# Designing a minibinder for a Chromatiaceae peptidase domain

The site on this peptidase S24/S26A/S26B/S26C domain-containing protein from Chromatiaceae posed a mixed chemical problem. Its strands and loops placed aromatic rings, prolines and other greasy side chains among polar amides and backbone groups. A binder had to cover the former without stranding the latter, which need new hydrogen-bond partners once water is displaced.

Target sequence: MPTLFIQRLSQTRITHTSEWIDPGTASMTALPLMGRVSAGRPLEAIEDPNWIEVPEQLAQNAQFALRVRGDSMTEDQIEDGDLILIQPRPNVSDGEVVVALIDGNEATLKRFFRESNHIRLQPAKTGMAPLRYRLDQVEVIGTVTAIMRVVTSGQHDLDD

Starting binder, 63 residues: METREEKLTRLSLEMQRLNAEQREIAEEYHKSPDGKRQRELFSEFMPKAYAYAEAQEEYEELA

The two are predicted to dock like this:
């Protein structure tokens, strides 16, 4: 039976509040899956089912989900293939994990920092340099409020 | 001269309408055969998602 691995994120920094949920015992609701986010590319088409089931409490602050492609956020425990839940917000606080469009085209998943005349988008992977953009180049789509990963029940029994 | 209760009702109805519009766009998004059309539909989706989030915030402040 599949199990959900859930990680909730705070507004200003990732809080590593993790839990395992059996979908059969939780109140669930549906969010639309609206694409994949890969660094440096437009939002990509989805061939997966168009709606995902999420626990209702996670959906309260989210309007849609995206699939993660790539590994630029692994130090924030966001892995390739994860589902990220998005709260639509054009204005965000420093340190939040955001999805943003660059120059109206390229989607990116990074930590957001506002500098005096620039926005710094910071990867969370060792050795990756930040990218800086003028304010008018960046459109924040929203913040990541939660991460979901579907696993088989035996995979999370690594520790007692 | 809108009362608090009338405003809460209007915001709730607005959120319901915006949610239905977002669902219609999401359904068309998933039927679309190419990424250019999907990107256009995402661009139509996002203003409604922002409007929903704004209405929800205002509703929660009043409630």
């Amino acid at each position: 039976m599949p199990t959900l691995f859930i990680q909730r994120l705070s507004q200003t920094r990732i809080t590593h509040t993790s839990e395992w949920i059996d979908p059969g015992t939780a109140s669930m609701t549906a969010l639309p899956l609206m694409g994949r986010v890969s660094a440096g590319r437009p939002l990509e088409a989805i061939e997966d089912p168009n709606w995902i089931e999420v626990p209702e409490q996670l959906a309260q602050n989210a309007q849609f989900a995206l699939r993660v492609r790539g590994d630029s956020m692994t130090e924030d425990q966001i892995e390739d293939g994860d589902l990220i839940l998005i709260q639509p917000r054009p204005n965000v606080s420093d340190g939040e994990v955001v999805v943003a469009l660059i120059d109206g085209n390229e989607a990116t998943l990074k930590r957001f920092f506002r500098e005096s005349n620039h926005i710094r988008l910071q990867p969370a992977k060792t050795g990756m340099a930040p990218l800086r953009y003028r304010l008018d180049q960046v459109e924040v789509i929203g913040t990541v409020t939660a991460i979901m990963r579907v696993v088989t029940s035996g995979q999370h029994d690594l520790d007692d | 001269m809108e009362t608090r209760e009338e405003k809460l009702t209007r915001l709730s109805l607005e959120m319901q309408r915006l949610n239905a519009e977002q669902r219609e766009i999401a359904e068309e998004y998933h039927k679309s055969p190419d990424g250019k059309r999907q990107r256009e539909l995402f661009s139509e989706f996002m203003p409604k998602a922002y409007a929903y989030a704004e209405a929800q915030e205002e509703y929660e402040e009043l409630a």

All structures and binding effects here were predicted, so experiments might show something different.

Two binder helices formed the starting interface. The first lay against target Pro32, Met34 and Trp51, while the second presented Phe42, Phe45, Met46 and Tyr50 to a surface that included target Met34, Phe64, Pro88 and Ile141. Each mutant was made from the running best and compared with it, and its changes were dropped unless stated otherwise. Residues are the binder's unless marked as the target's.

## Methionine in place of both Gln38 and Phe42

Carrying these two methionines, the binder was predicted to be weaker than the running best. Gln38 had rested on target Ala45, and Phe42 on target Met34, Leu43, Phe64 and Ile141. The mutant could not be placed reliably, and neither change could be blamed alone.

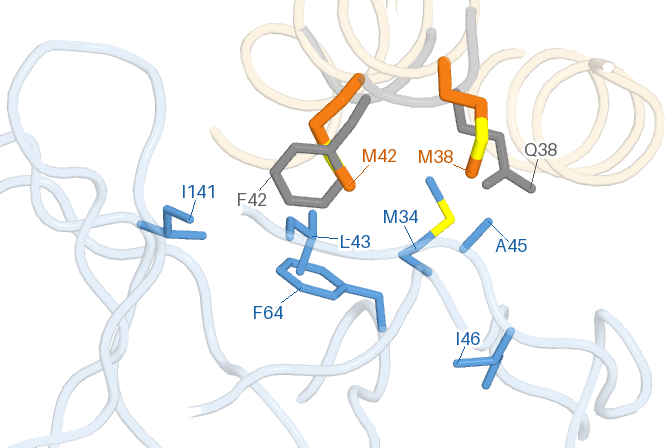
Methionine in place of Gln38 and Phe42 near target Met34, Ala45 and Phe64, with old side chains gray, new ones orange and target residues blue. The close-ups each come from a single predicted structure, whose polar contacts are dashed; the text follows the consensus of the predictions, so the two can differ.

## Methionine in place of Arg39, proline in place of Ala49

For predicted binding, this pair was highly detrimental. Arg39 had hydrogen-bonded to target Asn105, and Ala49 had touched target Pro88. Proline may have distorted the second helix, but no dependable structure emerged to show it.

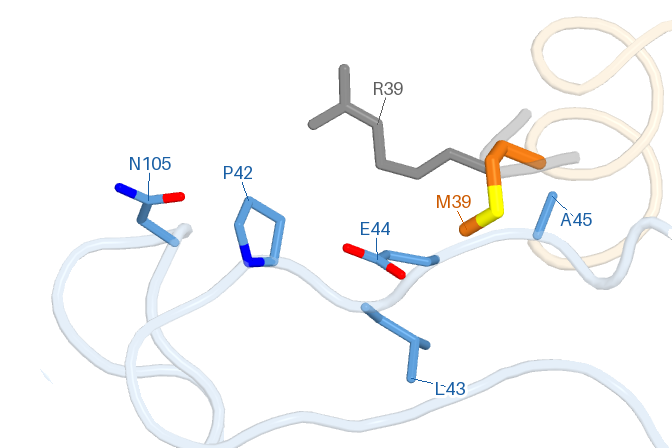
Methionine in place of Arg39, near target Leu43, Glu44 and Asn105.

## Leucine in place of Phe45

The Leu45 mutant was expected to bind far more loosely than the running best. Phe45 had lain against target Pro32, Met34 and Phe64. Although the new contacts were uncertain, the result suggested that this patch needed a broad aromatic ring as well as hydrophobicity.

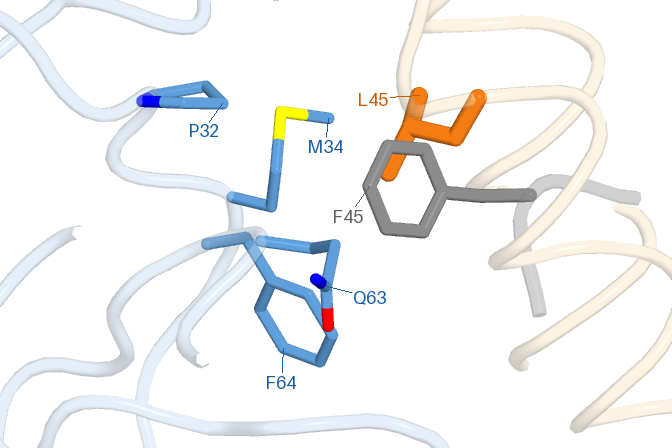
Leucine in place of Phe45, beside target Pro32, Met34 and Phe64.

## Asparagine in place of Gln38

Asparagine here seemed to leave predicted affinity lower. Both amides touched target Ala45, so the contacts did not explain why shortening the side chain by one carbon mattered.

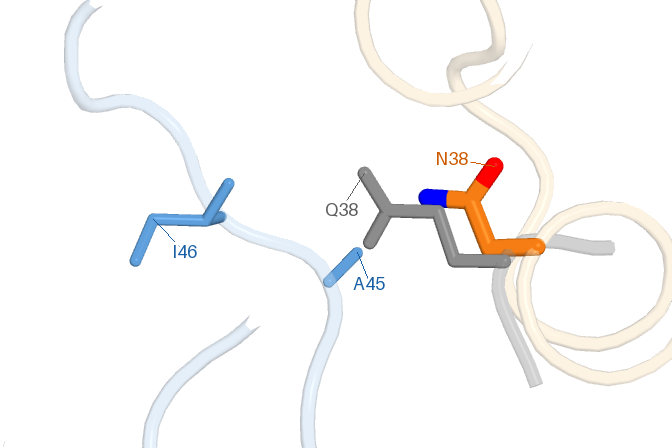
Asparagine in place of Gln38, beside target Ala45 and Ile46.

## Serine in place of Ala26, lysine in place of Arg39

With Ser26 and Lys39, the binder was modelled as weaker than the running best. Ala26 had nestled against target Pro32 and Trp51, which serine only grazed. Lysine exchanged arginine's hydrogen bond to target Asn105 for one to the backbone of target Gly104. A hydroxyl may have suited the nonpolar rings poorly, though either change could have been responsible.

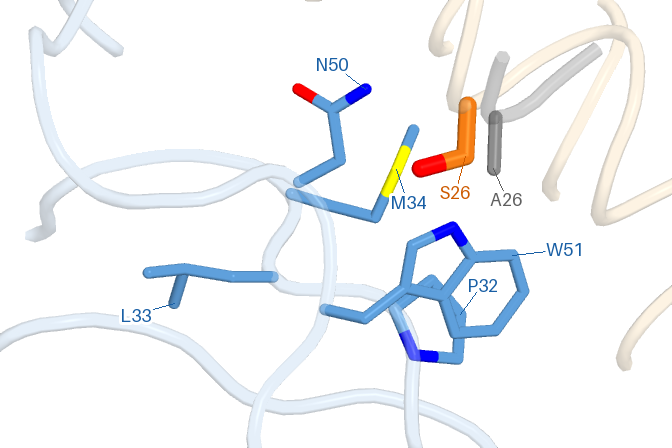
Serine in place of Ala26, near target Pro32 and Trp51.

## Leucine in place of Gln38, tyrosine in place of Phe42

As far as modelled binding went, these changes were detrimental. Leu38 met target Leu43 and Glu44 instead of Ala45. Tyr42 retained target Leu43 and Ile141 but lost target Met34 and Phe64, perhaps because its hydroxyl displaced the ring. Elsewhere, Arg23 gained a hydrogen bond to the backbone of target Ala30, Tyr50 lost its bond to target Ile141, and Phe45 left target Pro32.

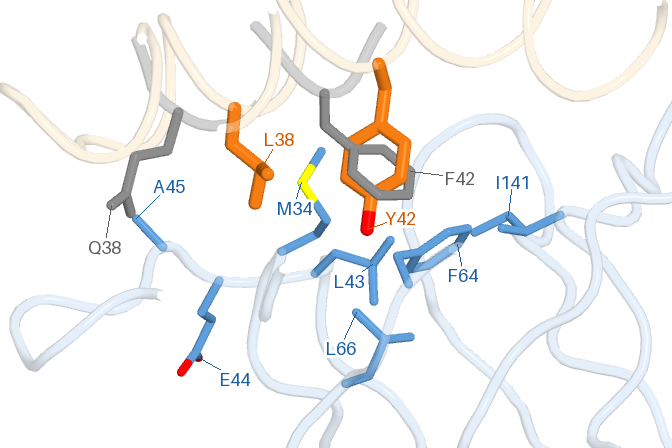
Leucine in place of Gln38 and tyrosine in place of Phe42, near target Leu43, Glu44 and Ile141.

## Arginine in place of Phe42

The Arg42 mutant was computed to be a looser binder than the running best. Its placement was uncertain, but burying a charge among phenylalanine's greasy partners would plausibly have been costly.

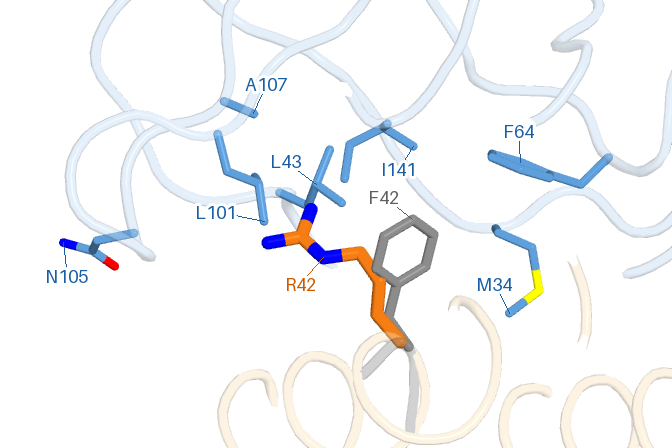
Arginine in place of Phe42, overlaid on the earlier design's pose near target Met34, Leu43 and Phe64.

## Arginine in place of Tyr29, aspartate in place of Tyr50

Replacing both tyrosines appeared to leave computed affinity much lower. Tyr29 had leaned on target Met34 and hydrogen-bonded to its backbone. Tyr50 had covered target Pro88, Arg89 and Pro90 while bonding to the backbone of target Val140 and Ile141. The charged replacements probably could not combine packing and bonding in this way, though no reliable complex was obtained.

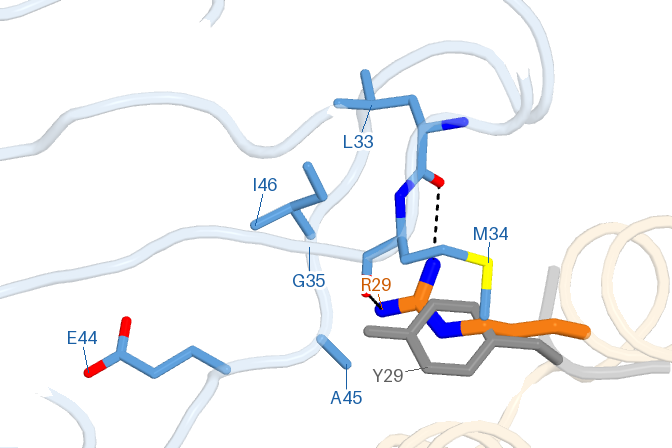
Arginine in place of Tyr29, near target Met34 and Gly35.

## Alanine in place of Phe42

Carrying Ala42, the binder was predicted to be far weaker than the running best. The binding geometry remained unresolved, but a methyl group presumably could not fill the space between target Met34, Leu43 and Phe64.

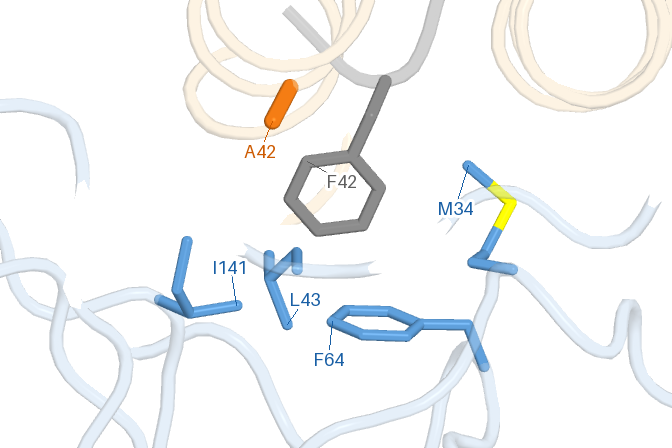
Alanine in place of Phe42, facing target Met34, Leu43, Phe64 and Ile141.

## Phenylalanine in place of His30, threonine in place of Gln56

For predicted binding, this pair was beneficial, and both changes were carried forward. His30 had touched target Asn50 and hydrogen-bonded to the backbone of target Leu33. Phe30 gave up that bond but spread across target Pro32, Pro49, Asn50 and Trp51. Nearby, Glu27 gained packing and a hydrogen bond with target Trp51, and Tyr29 reached target Pro49.

Thr56 made no lasting contact, whereas glutamine had bonded to the backbone of target Gln60, and Phe42 lost target Ile141. Aromatic rings pack well against proline and tryptophan, which may have outweighed these losses, but Phe30 was never tested alone.

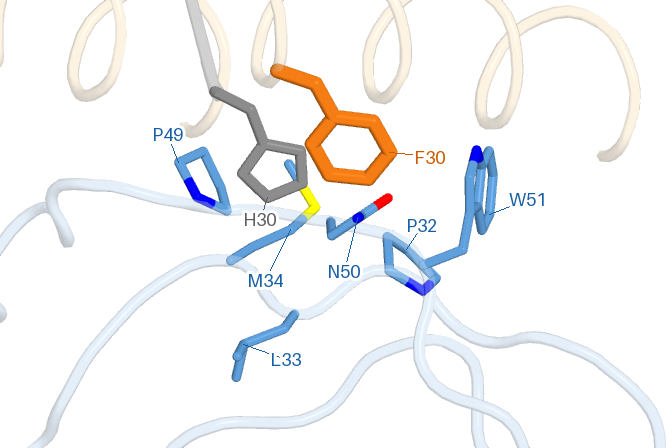
Phenylalanine in place of His30, beside target Pro32, Pro49, Asn50 and Trp51.

## Arginine in place of Tyr52

The Arg52 mutant was predicted to bind more tightly than the running best and replaced it. Like tyrosine, arginine lay against target Gln63, which now also hydrogen-bonded to the backbone of binder Ala49. The more flexible side chain may have let that glutamine settle against the helix.

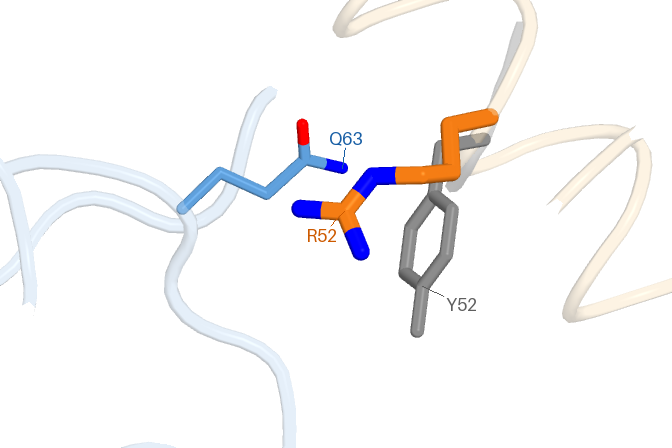
Arginine in place of Tyr52, beside target Gln63.

## Histidine in place of Glu27

Histidine here seemed to lower predicted affinity. Glu27 had touched and hydrogen-bonded to target Trp51, whereas His27 found no stable partner. The carboxylate was probably better placed to accept a bond from the indole NH.

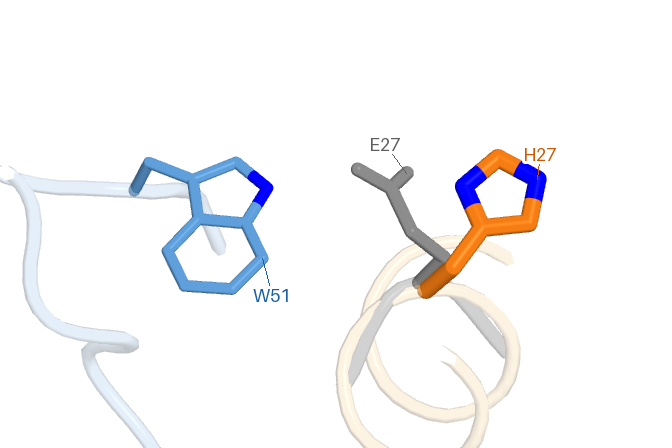
Histidine in place of Glu27, near target Trp51.

## Histidine in place of Arg23, valine in place of Ala49

With His23 and Val49, the binder was expected to be much weaker than the running best. Histidine preserved the contact with target Trp51. Valine touched target Gln63 and Pro88, but the hydrogen bond from its backbone to that glutamine disappeared, and Tyr50 traded packing against target Pro90 for Ile141. A branched side chain may have crowded this close approach, although histidine could also have contributed.

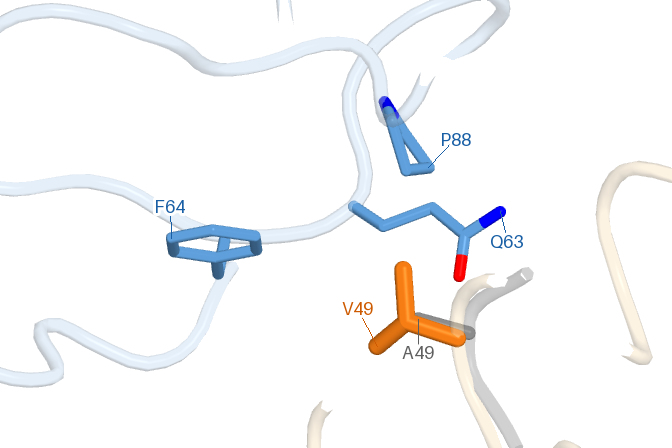
Valine in place of Ala49, near target Gln63, Phe64 and Pro88.

## Arginine in place of both Glu27 and Gly35

In terms of computed binding, the two arginines were strongly detrimental. Arg27 only brushed target Trp51 and could not accept its hydrogen bond as glutamate had. Arg35 settled on target Ala45, which glycine had scarcely reached, while Tyr29 lost a bond to the backbone of target Gly35. The lost bonds may have outweighed the added packing.

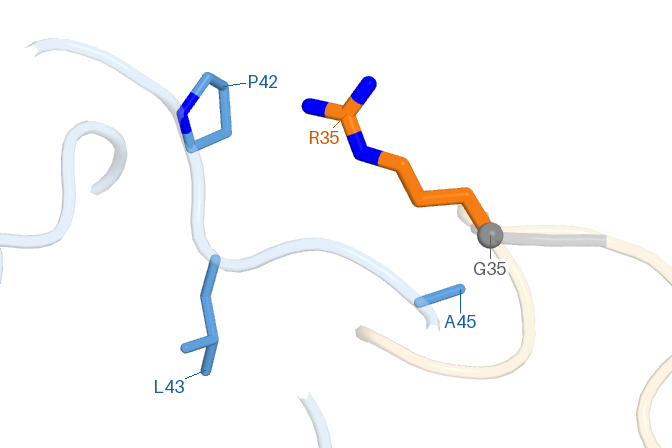
Arginine in place of binder Gly35, near target Pro42, Leu43 and Ala45.

## Tryptophan in place of Gln38, valine in place of Met46

This mutant was modelled as a far looser binder than the running best. Trp38 left target Ala45 to lie against target Leu43 and bond to its backbone. Val46 kept methionine's contact with target Ile141 but not Phe64. Tyr29 also lost its bonds to the backbone of target Met34 and Gly35, suggesting that the disturbance had spread to the first helix.

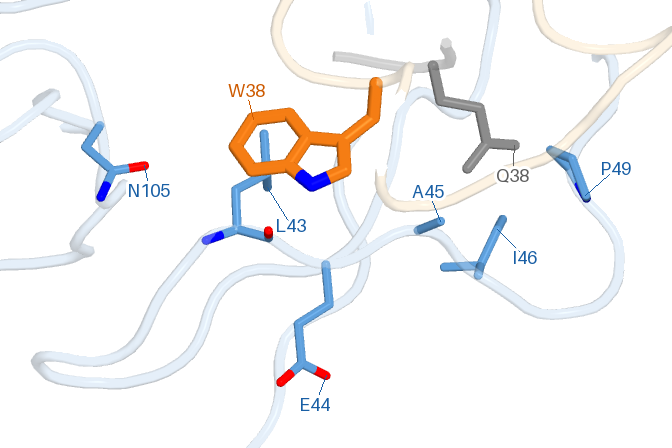
Tryptophan in place of Gln38, near target Leu43 and Ala45.

## Histidine in place of Gln22, glycine in place of Glu27

Together, these changes appeared to leave modelled affinity much lower. His22 kept the hydrogen bond to target Gln63 and added packing there, but Gly27 lost hold of target Trp51. Phe45 also left target Pro32, while Tyr50 gained packing against target Ile141. Glycine, which also tends to destabilize helices, was the likelier cause, though it was not tested separately.

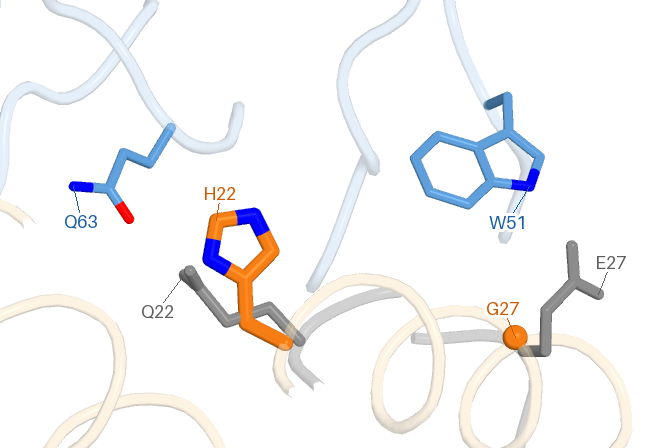
Histidine in place of Gln22 and glycine in place of Glu27, with target Trp51 and Gln63.

## Arginine in place of Ser43, threonine in place of Ala53

Carrying Arg43 and Thr53, the binder was predicted to be stronger than the running best, and both changes were kept. Neither residue at position 43 engaged the target consistently. Ala53 had only skimmed target Gln63 and Pro88, whereas threonine hydrogen-bonded to the former and to the backbone of the latter. Target Arg89 gained packing from Tyr50 and a salt bridge with Glu57. The new hydroxyl offered a plausible explanation, without excluding a role for Arg43.

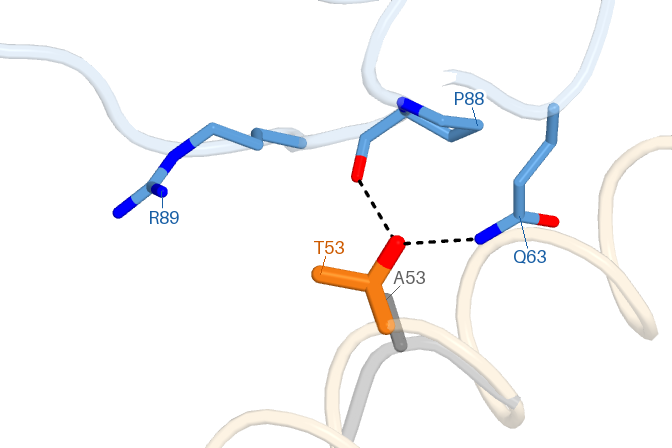
Threonine in place of Ala53, beside target Gln63, Pro88 and Arg89.

## Lysine in place of Ala26, isoleucine in place of Phe42

As far as predicted binding went, this pair was severely detrimental. No trustworthy arrangement emerged. Lysine may have been too large for alanine's seat against target Pro32 and Trp51, and isoleucine may not have spanned target Met34, Leu43 and Phe64 as the ring had.

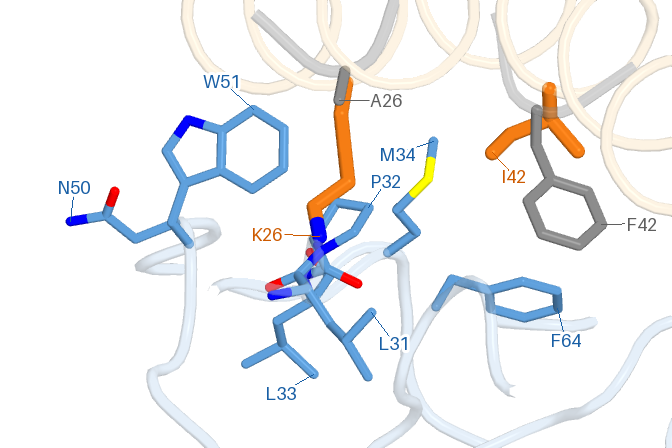
Lysine in place of Ala26 and isoleucine in place of Phe42, overlaid on the earlier design's pose near target Pro32, Met34, Trp51 and Phe64.

## Leucine in place of Met46

The Leu46 mutant was expected to bind about on par with the running best, so methionine stayed. Leucine retained target Ile141 but lost target Phe64, suggesting that the latter contact was dispensable at this position.

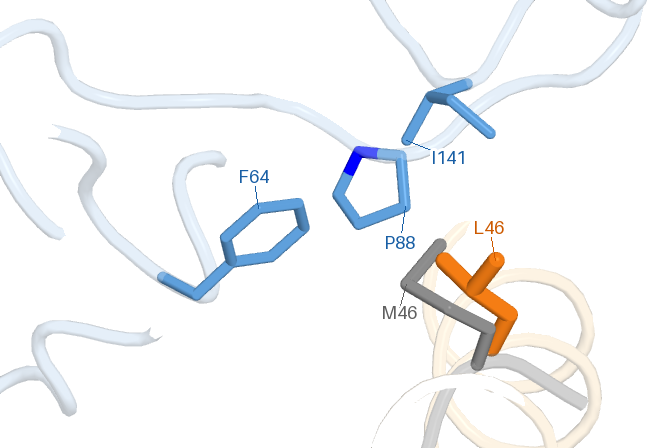
Leucine in place of Met46, near target Phe64, Pro88 and Ile141.

## The resulting design

The best design overall carried Phe30, Arg43, Arg52, Thr53 and Thr56, and was predicted to bind far better than the starting binder, with a confidently modelled interface.

Final sequence: METREEKLTRLSLEMQRLNAEQREIAEEYFKSPDGKRQRELFREFMPKAYARTEATEEYEELA

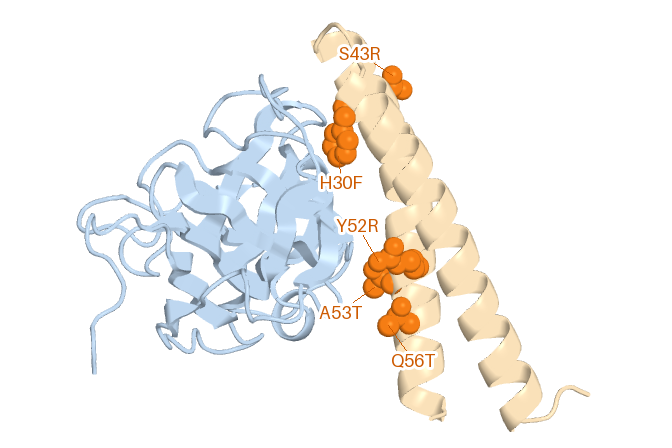
The final complex, with the target pale blue, the binder pale orange and side chains that differ from the start as orange spheres.

## What the predictions favored

The predictions favored phenylalanines at binder positions 42 and 45, over target Met34 and Phe64, with methionine or leucine at 46. Tyr29 and Tyr50 flanked this core, each combining ring packing with hydrogen bonding to the target backbone. Around target Pro32 and Trp51, the preferred combination was a small Ala26, a hydrogen-bond-accepting Glu27 and an aromatic Phe30. Around target Gln63, Pro88 and Arg89, it was a small Ala49, a flexible Arg52, a hydroxyl-bearing Thr53 and an acidic Glu57.

Single changes argued against shrinking either core phenylalanine, putting arginine at 42, shortening Gln38 or exchanging Glu27 for histidine. Paired changes warned, less conclusively, against larger residues at 26 or 49, proline within the second helix, and charged replacements for the flanking tyrosines.